# Redesigning a nanobody against an acylphosphatase, one variant at a time

The target is an acylphosphatase from Bacillota, and the binder is a nanobody.

Target sequence: MVRYFIKVKGKVQGVGFRKYTKKIAKRYNVVGWVRNVADGTVEAEIQGKVNGVDQVIKALNRGSSSSKVRSIEVNKMKGLKKYNSFKIIYNLKV

Starting nanobody: QVQLVETGGGLVQAGGSLRLSCAASGRTISTYTVAWFRQAPGTEREFVALIIPDGDTFYADSVKGRFVISRDNDKNMAYLQMNSLKSEDTAIYYCGAKRTSGLTFYLNAEDYDYWGQGTQVTVSS

Here is the predicted structure of the unmutated complex.
């Protein structure tokens, strides 16, 4: 079990990227969350078995059909959190 | 400044092996992530493999189980052992380097600051 924090830059908002991320995370039995960030990036935290999270990272780098990923930064995190599912976080933009 | 030079490319039959070398100079690469990318004609540079300063590795699906990346910080070298080569592996192979800290890594060519000139690998059937 590992946990990663991921930052994704590119054409990644308004292109179905968060729904794509949730679909892939569920496919590989990965829990955590994904959100749009005000600077135009997408952030995610993913937790699961090593092979599952590695597959999610690779899928995020490929991106959804309408997206263009220019950079994906992967940060391996210390310890695990209590997650039961993978969720899209909808933050109000201020 | 870091200068990178790839060597070890060549012509090899399918099923064969090659070992690519990435020689660094100017600075030690001990605090750098080294990554191999490849580019076939008419395509973008494609991620192949990376090794972070701590020694952890990450591989593209297309090469996992066949390619092994390694580093020798004392010699300021990184290597890509390529086994069970396929015609689809034909490309120019580039090593790139980026200074990273902790257990952070990057999968995209735009993230890397230094590049070699590339070495051609041709796999014949």
């Amino acid at each position: 079990m590992v946990r990663y924090f991921i930052k994704v830059k590119g054409k990644v908002q308004g292109v179905g990227f968060r729904k794509y991320t949730k679909k892939i995370a569920k496919r590989y039995n990965v829990v955590g969350w994904v959100r749009n960030v005000a600077d135009g990036t997408v952030e995610a935290e993913i937790q699961g078995k090593v092979n599952g999270v590695d597959q999610v990272i690779k899928a995020l780098n490929r991106g959804s059909s309408s997206s263009k990923v220019r950079s994906i930064e992967v940060n391996k995190m210390k310890g695990l959190k209590k997650y039961n599912s993978f969720k899209i976080i909808y933050n109000l933009k201020v | 400044q870091v200068q990178l030079v790839e060597t070890g490319g060549g012509l090899v039959q399918a099923g064969g092996s090659l070992r690519l070398s990435c020689a660094a100079s100017g600075r030690t690469i001990s605090t750098y992530t080294v990554a191999w990318f490849r580019q076939a004609p008419g395509t973008e540079r494609e991620f192949v493999a990376l090794i972070i300063p701590d020694g952890d590795t990450f591989y593209a699906d297309s090469v996992k189980g066949r390619f092994v990346i390694s580093r020798d910080n004392d010699k300021n070298m990184a290597y890509l052992q390529m086994n069970s080569l396929k015609s689809e592996d034909t490309a120019i192979y580039y090593c790139g380097a980026k200074r990273t800290s902790g257990l952070t890594f990057y999968l995209n060519a735009e993230d890397y600051d230094y590049w070699g000139q590339g070495t051609q690998v041709t796999v014949s059937s």

Residues are numbered sequentially along each chain shown. The structures, and every gain, loss or neutral effect described here, are computational estimates, not measurements.

## 1. F58P/F105Y

What happens when F58 in CDR2 becomes proline and F105 in CDR3 becomes tyrosine?

Result: The variant is predicted to bind far more weakly, so the starting design remains the current lead. In that design, the binder's F58 packs against D54, I57 and K58 of the target, while F105 packs on V74 and shares a backbone-to-backbone hydrogen bond with it. The model finds no reliable placement for the variant, so its new contacts can't be read. Proline is much smaller than phenylalanine and has no aromatic ring, which may cost contact at position 58, but the two edits can't be separated.

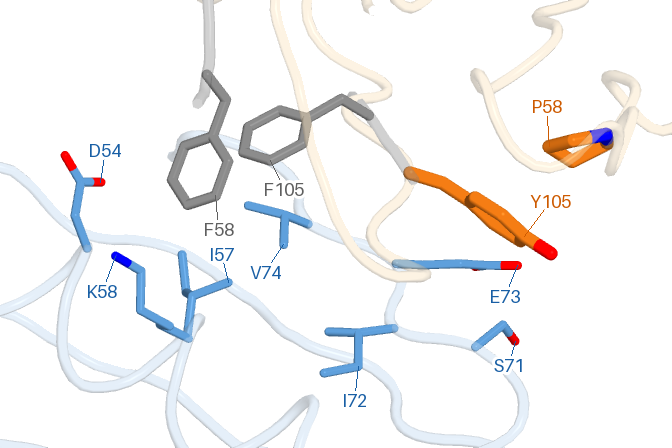
Close-up of F58P and F105Y, with the old side chains in gray, the new ones in orange and target residues D54, I57, K58, S71, I72, E73 and V74 in blue. Each close-up shows one of several predicted models, with close polar atoms joined by dashes; a bond that most other predictions lack is treated as absent in the text.

## 2. Y106R/L107I

Can two neighbors in CDR3 change together, Y106 to arginine and L107 to isoleucine?

Result: This pair is predicted to be damaging, and the lead is unchanged. Y106 packs on the target's E73 and hydrogen-bonds to it; R106 still packs there and forms a salt bridge instead. I107 keeps L107's packing on N61 and I72. Elsewhere, the binder's D56 gains a salt bridge with K76 and T104 packs on N75, while N108 no longer packs on R70. These contacts don't explain the loss. They do show that an added salt bridge is no guarantee of a better design.

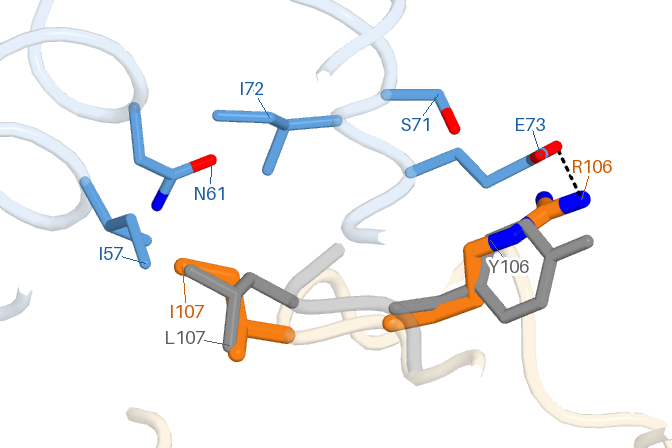
Close-up of Y106R and L107I, with target residues I57, N61, S71, I72 and E73.

## 3. D56L

Does D56 in CDR2 need its charge, or will leucine do?

Result: The modelled interaction gets much weaker, and the lead stays put. D56 makes only marginal contact with the target's K76 in the lead, and the leucine variant has no dependable pose to compare. A plausible reason is charge: aspartate is negative and lysine positive, so leucine removes an attraction even where contact is slight.

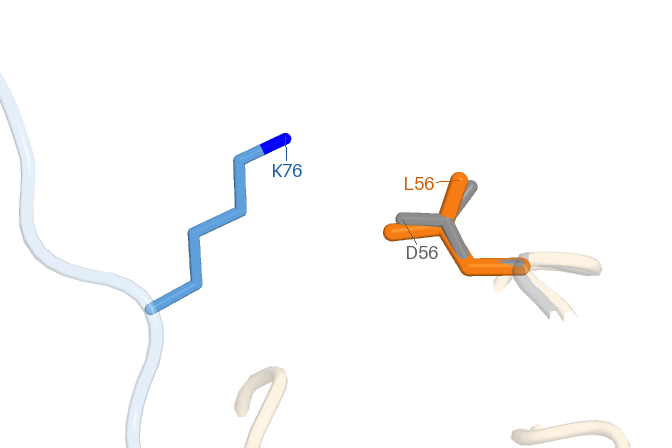
Close-up of D56L, with the variant laid onto the earlier design's pose and target residue K76 drawn.

## 4. L103N

What if L103 in CDR3 is swapped for the polar residue asparagine?

Result: The edit is predicted to be advantageous, and L103N becomes the current lead. L103 packs on the target's K76 and forms a backbone-to-backbone hydrogen bond with it. N103 keeps that bond but loses the packing. Meanwhile, the binder's D56 now forms a salt bridge with K76. That new pairing of opposite charges may be what outweighs the lost packing.

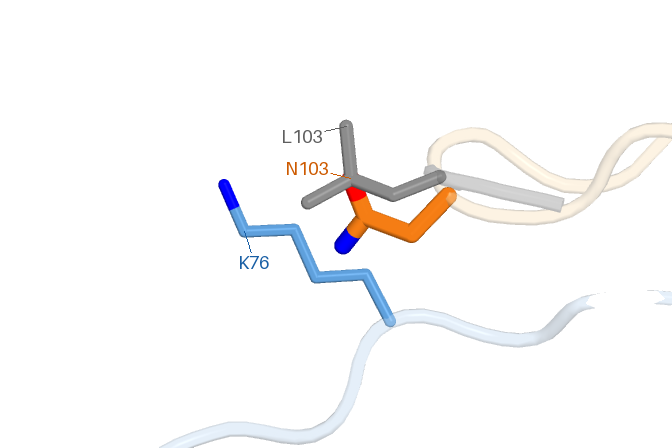
Close-up of L103N, with target residue K76.

## 5. D54E

Can D54 in CDR2 be lengthened to glutamate while keeping its negative charge?

Result: The variant is predicted to bind far more weakly, and L103N remains the lead. Neither D54 nor E54 makes a steady contact with the target in these models. The charge is the same and the side chain is only slightly longer, so nothing visible at the interface accounts for so large a loss.

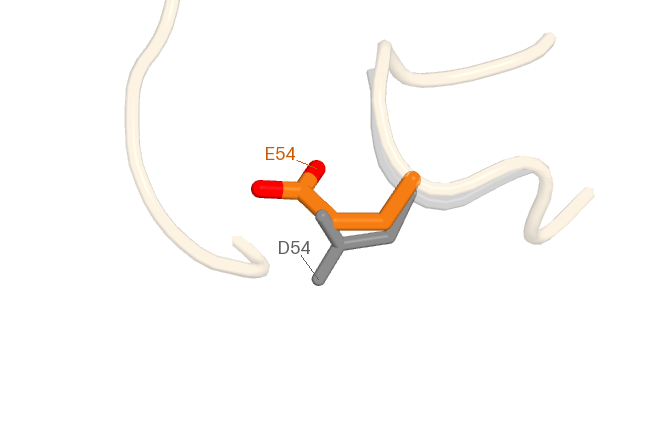
Close-up of D54E, where no target residue is close enough to be drawn.

## 6. F58L/Y106N

Can two aromatic residues give way to smaller ones, F58 to leucine in CDR2 and Y106 to asparagine in CDR3?

Result: The pair is predicted to be highly damaging, so the lead is kept. L58 still packs on the target's D54 and K58 but no longer on I57, which L107 now touches instead. N106 still packs on E73, but its side chain hydrogen-bonds to the backbone of I72 rather than to E73. The binder's D54 gains a salt bridge with K76, while N108 loses packing on R70 and D111 loses packing on S71. The loss of two aromatic rings may outweigh the gains, though the model can't say which matters more.

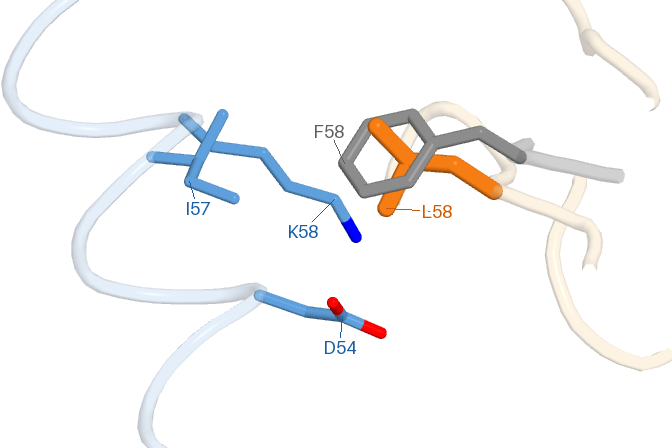
Close-up of F58L, with target residues D54, I57 and K58.

## 7. F58R

How does position 58 respond to arginine, with no other edit?

Result: The modelled interaction becomes much weaker, and the lead doesn't change. F58's packing on the target's D54, I57 and K58 has no readable replacement, because the variant's placement is uncertain. The likely problem is that arginine, though long, is charged and lacks the aromatic ring that covers this patch.

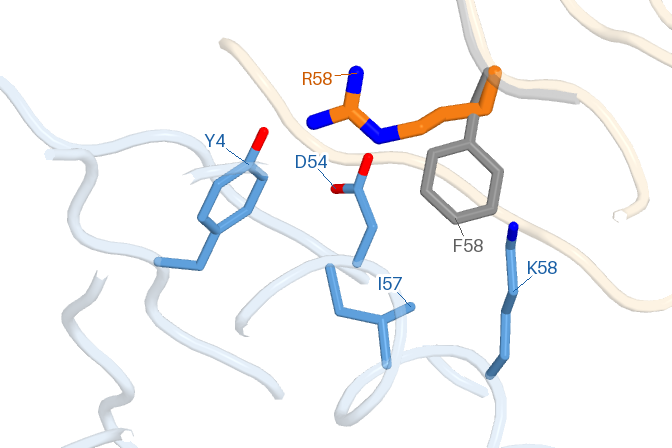
Close-up of F58R, with the variant laid onto the earlier design's pose and target residues Y4, D54, I57 and K58 drawn.

## 8. R99Y/T104S

What do two CDR3 edits do together, R99 to tyrosine and T104 to serine?

Result: This variant is predicted to bind more tightly, and both edits join L103N in the current lead. Residue 99 has no steady target contact before or after. T104 packs on the target's E73 and hydrogen-bonds to N75; S104 keeps the hydrogen bond and packs on N75 instead. The binder's D54 gains a salt bridge with K76, although N108 loses packing on R70 and S71, and D111 loses packing on S71. The new salt bridge may help, but neither edit can be given the credit alone.

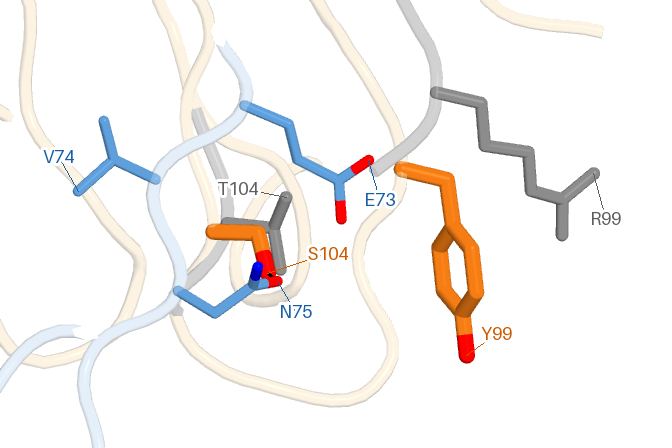
Close-up of R99Y and T104S, with target residues E73, V74 and N75.

## 9. F105M/Y106W

Can F105 become methionine while Y106 becomes tryptophan?

Result: The combination is predicted to be severely damaging, and the lead is retained. M105 keeps both the packing and the backbone hydrogen bond with the target's V74, and even adds packing on Y4. W106 still packs on E73 but loses Y106's hydrogen bond to it. That lost bond is a possible cause: tryptophan supplies an aromatic ring but not tyrosine's hydroxyl group. M105 may also contribute.

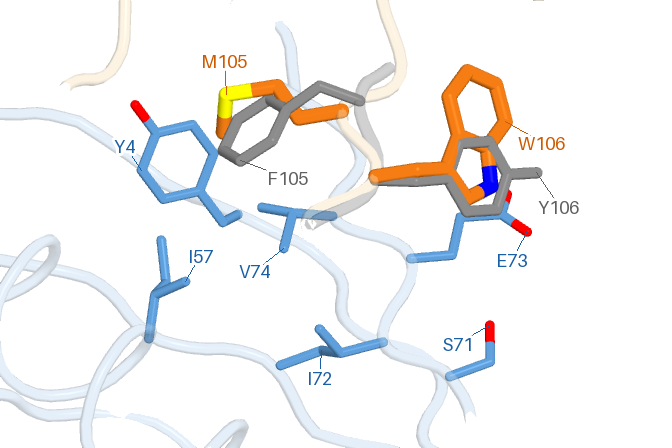
Close-up of F105M and Y106W, with target residues Y4, I57, S71, I72, E73 and V74.

## 10. L107I

What does isoleucine do at position 107 in CDR3 when it is the only edit?

Result: It is predicted to weaken binding greatly, so the lead holds. L107 packs on the target's N61 and I72, whereas I107 reaches only N61. The binder's D54 also loses its salt bridge with K76, while N108 gains packing on S71. Both side chains are hydrophobic and similar in size, so the difference probably lies in their shape.

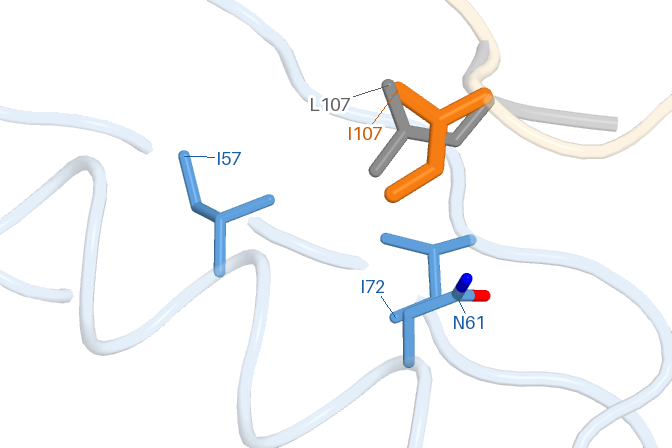
Close-up of L107I, with target residues I57, N61 and I72.

## 11. T57P/D111G

What follows from changing T57 in CDR2 to proline and D111 in CDR3 to glycine?

Result: The pair is predicted to be advantageous, and both edits are carried forward. T57 has no steady target contact, and neither does P57. D111 hydrogen-bonds to the target's S71, a contact that G111 gives up. S104 also loses its hydrogen bond to N75, while N108 gains packing on S71. On balance these contacts don't explain the improvement, and the two edits remain unseparated.

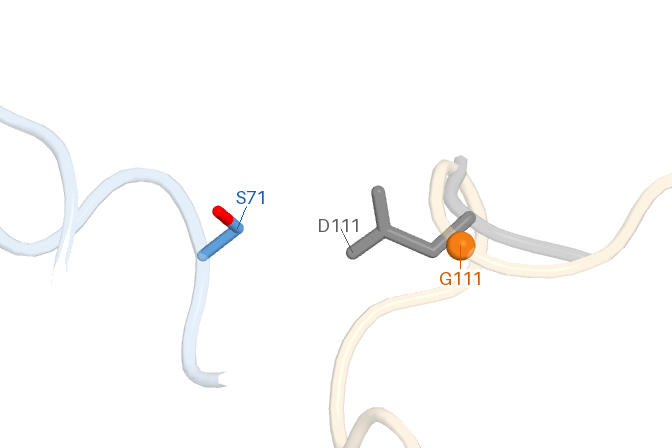
Close-up of D111G, with target residue S71.

## 12. D54E

How does glutamate at position 54 fare in the current lead?

Result: The edit is predicted to be tolerated, with binding about the same, so the lead keeps D54. Here D54 forms a salt bridge with the target's K76. E54 preserves it and adds packing on K76, as does the binder's D56. Keeping the negative charge probably explains the neutral result. The same edit looked very damaging in the earlier lead, where residue 54 had no steady contact, so its effect depends on the surrounding design.

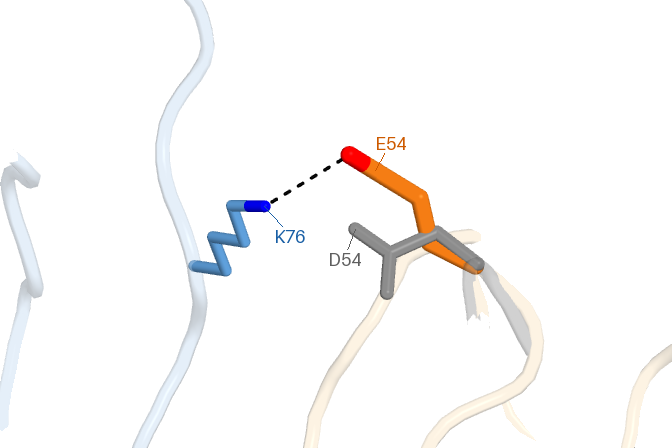
Close-up of D54E, with target residue K76.

## 13. I52E/F58E

Can two hydrophobic CDR2 residues, I52 and F58, both become glutamate?

Result: The modelled interaction weakens drastically, and the lead stands. I52 packs on the target's K76, and F58 packs on D54, I57 and K58. With both replaced, the model no longer gives a trustworthy arrangement. Glutamate could in principle attract the lysines, but that apparently doesn't compensate for losing two hydrophobic side chains.

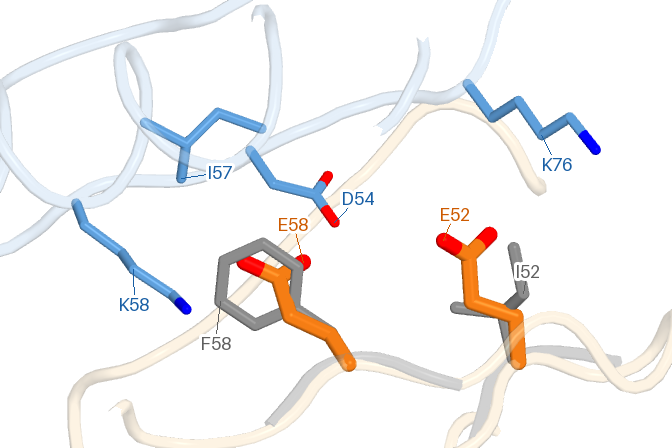
Close-up of I52E and F58E, with the variant laid onto the earlier design's pose and target residues D54, I57, K58 and K76 drawn.

## 14. D54N

What if D54 keeps its size but loses its charge, becoming asparagine?

Result: The variant is predicted to bind more weakly, and D54 stays in the lead. The salt bridge between D54 and the target's K76 disappears, leaving N54 with only a glancing contact. Asparagine is close to aspartate in size but neutral, so the missing charge is the likeliest reason.

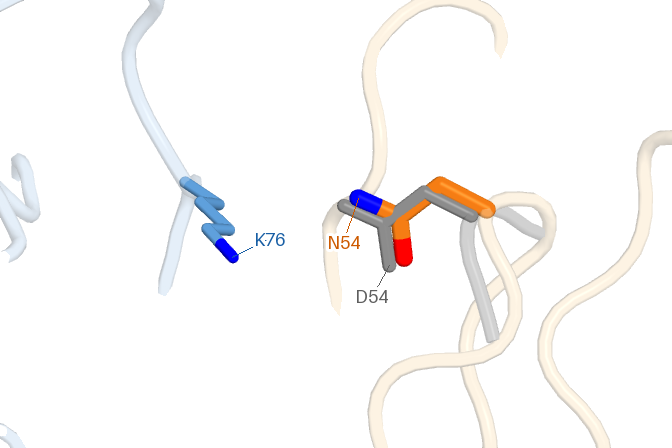
Close-up of D54N, with target residue K76.

## 15. F105I/L107I

Can isoleucine stand in for both F105 and L107 in CDR3?

Result: The pair is predicted to be very damaging, and the lead is unaltered. F105 packs on the target's V74 and shares a backbone hydrogen bond with it. L107 packs on N61 and I72, and now has a backbone hydrogen bond with I72 too. The variant's pose is too uncertain to show what survives. L107I was harmful alone in an earlier lead, so it may account for much of this loss; the effect of F105I is unresolved.

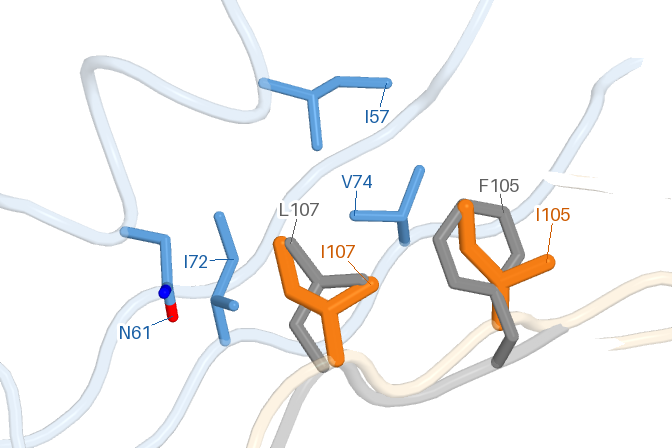
Close-up of F105I and L107I, with target residues I57, N61, I72 and V74.

## 16. S104R/L107I

Does arginine at position 104 work alongside isoleucine at 107?

Result: Binding is predicted to be far weaker, so S104 and L107 remain. R104 keeps S104's packing on the target's N75, and adds packing and a salt bridge with E73. The binder's E110 also gains packing on R70. I107, however, keeps only N61, losing both the packing and the backbone hydrogen bond with I72. The lost I72 contacts may outweigh the added charge pairing, but the cost or benefit of S104R itself is unknown.

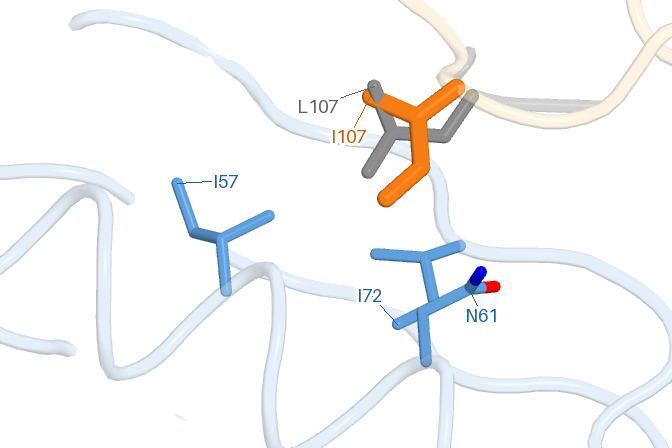
Close-up of L107I, with target residues I57, N61 and I72.

## 17. I52F

Can I52 in CDR2 be replaced by the larger, aromatic phenylalanine?

Result: The edit is predicted to be highly damaging, and the lead keeps I52. I52 packs on the target's K76, but F52 leaves the model without a settled pose. Since phenylalanine is also hydrophobic, its extra bulk is a reasonable suspect.

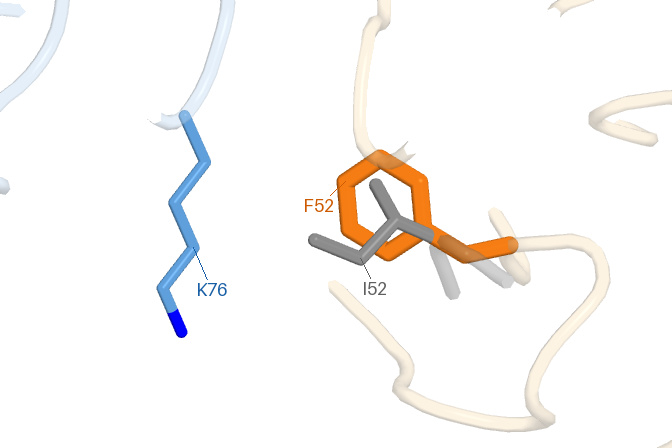
Close-up of I52F, with target residue K76.

## The overall best design

The best design carries L103N, R99Y, T104S, T57P and D111G, and is predicted to bind far more tightly than the starting nanobody.

Final nanobody: QVQLVETGGGLVQAGGSLRLSCAASGRTISTYTVAWFRQAPGTEREFVALIIPDGDPFYADSVKGRFVISRDNDKNMAYLQMNSLKSEDTAIYYCGAKYTSGNSFYLNAEGYDYWGQGTQVTVSS

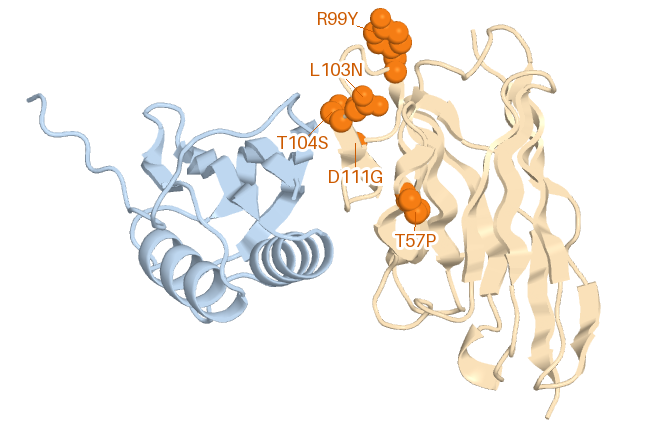
The whole final complex, with the target in pale blue, the binder in pale orange and the side chains that differ from the start as orange spheres.

## What this target wants from a binder

The predictions favor negative charge facing the target's K76. The binder's D54 and D56 both form salt bridges with it in the final model. Losing the charge at either position is predicted to hurt; glutamate at 54 is tolerated in the later lead but not in the earlier one. Nearby, I52 supplies hydrophobic packing, and phenylalanine is a poor substitute.

At position 58, the predictions favor phenylalanine against the target's D54, I57 and K58. Proline, leucine, arginine and glutamate all appear in losing variants, though only arginine was tried alone. Next to it, Y59 makes a backbone hydrogen bond to K58 and D61 a salt bridge with it; neither was varied.

In CDR3, L107 is the clearest requirement: it packs on N61 and I72, and even isoleucine is predicted to be costly. Y106 offers an aromatic ring and a hydrogen bond to E73, and F105 packs on V74. Keeping both is the cautious choice, because every replacement lost, but always alongside another edit. N108, never varied, hydrogen-bonds through its side chain to N61 and to the backbone of I72.

Asparagine is favored at 103, where the backbone bond to K76 survives without leucine's packing. Serine at 104 and glycine at 111 belong to winning pairs, so their separate value is unproven, as is that of Y99 and P57, which don't steadily touch the target.

The main things to avoid are removing the acids near K76, replacing F58, and assuming that similar hydrophobic residues are interchangeable. A new contact, even a salt bridge, doesn't ensure a better prediction.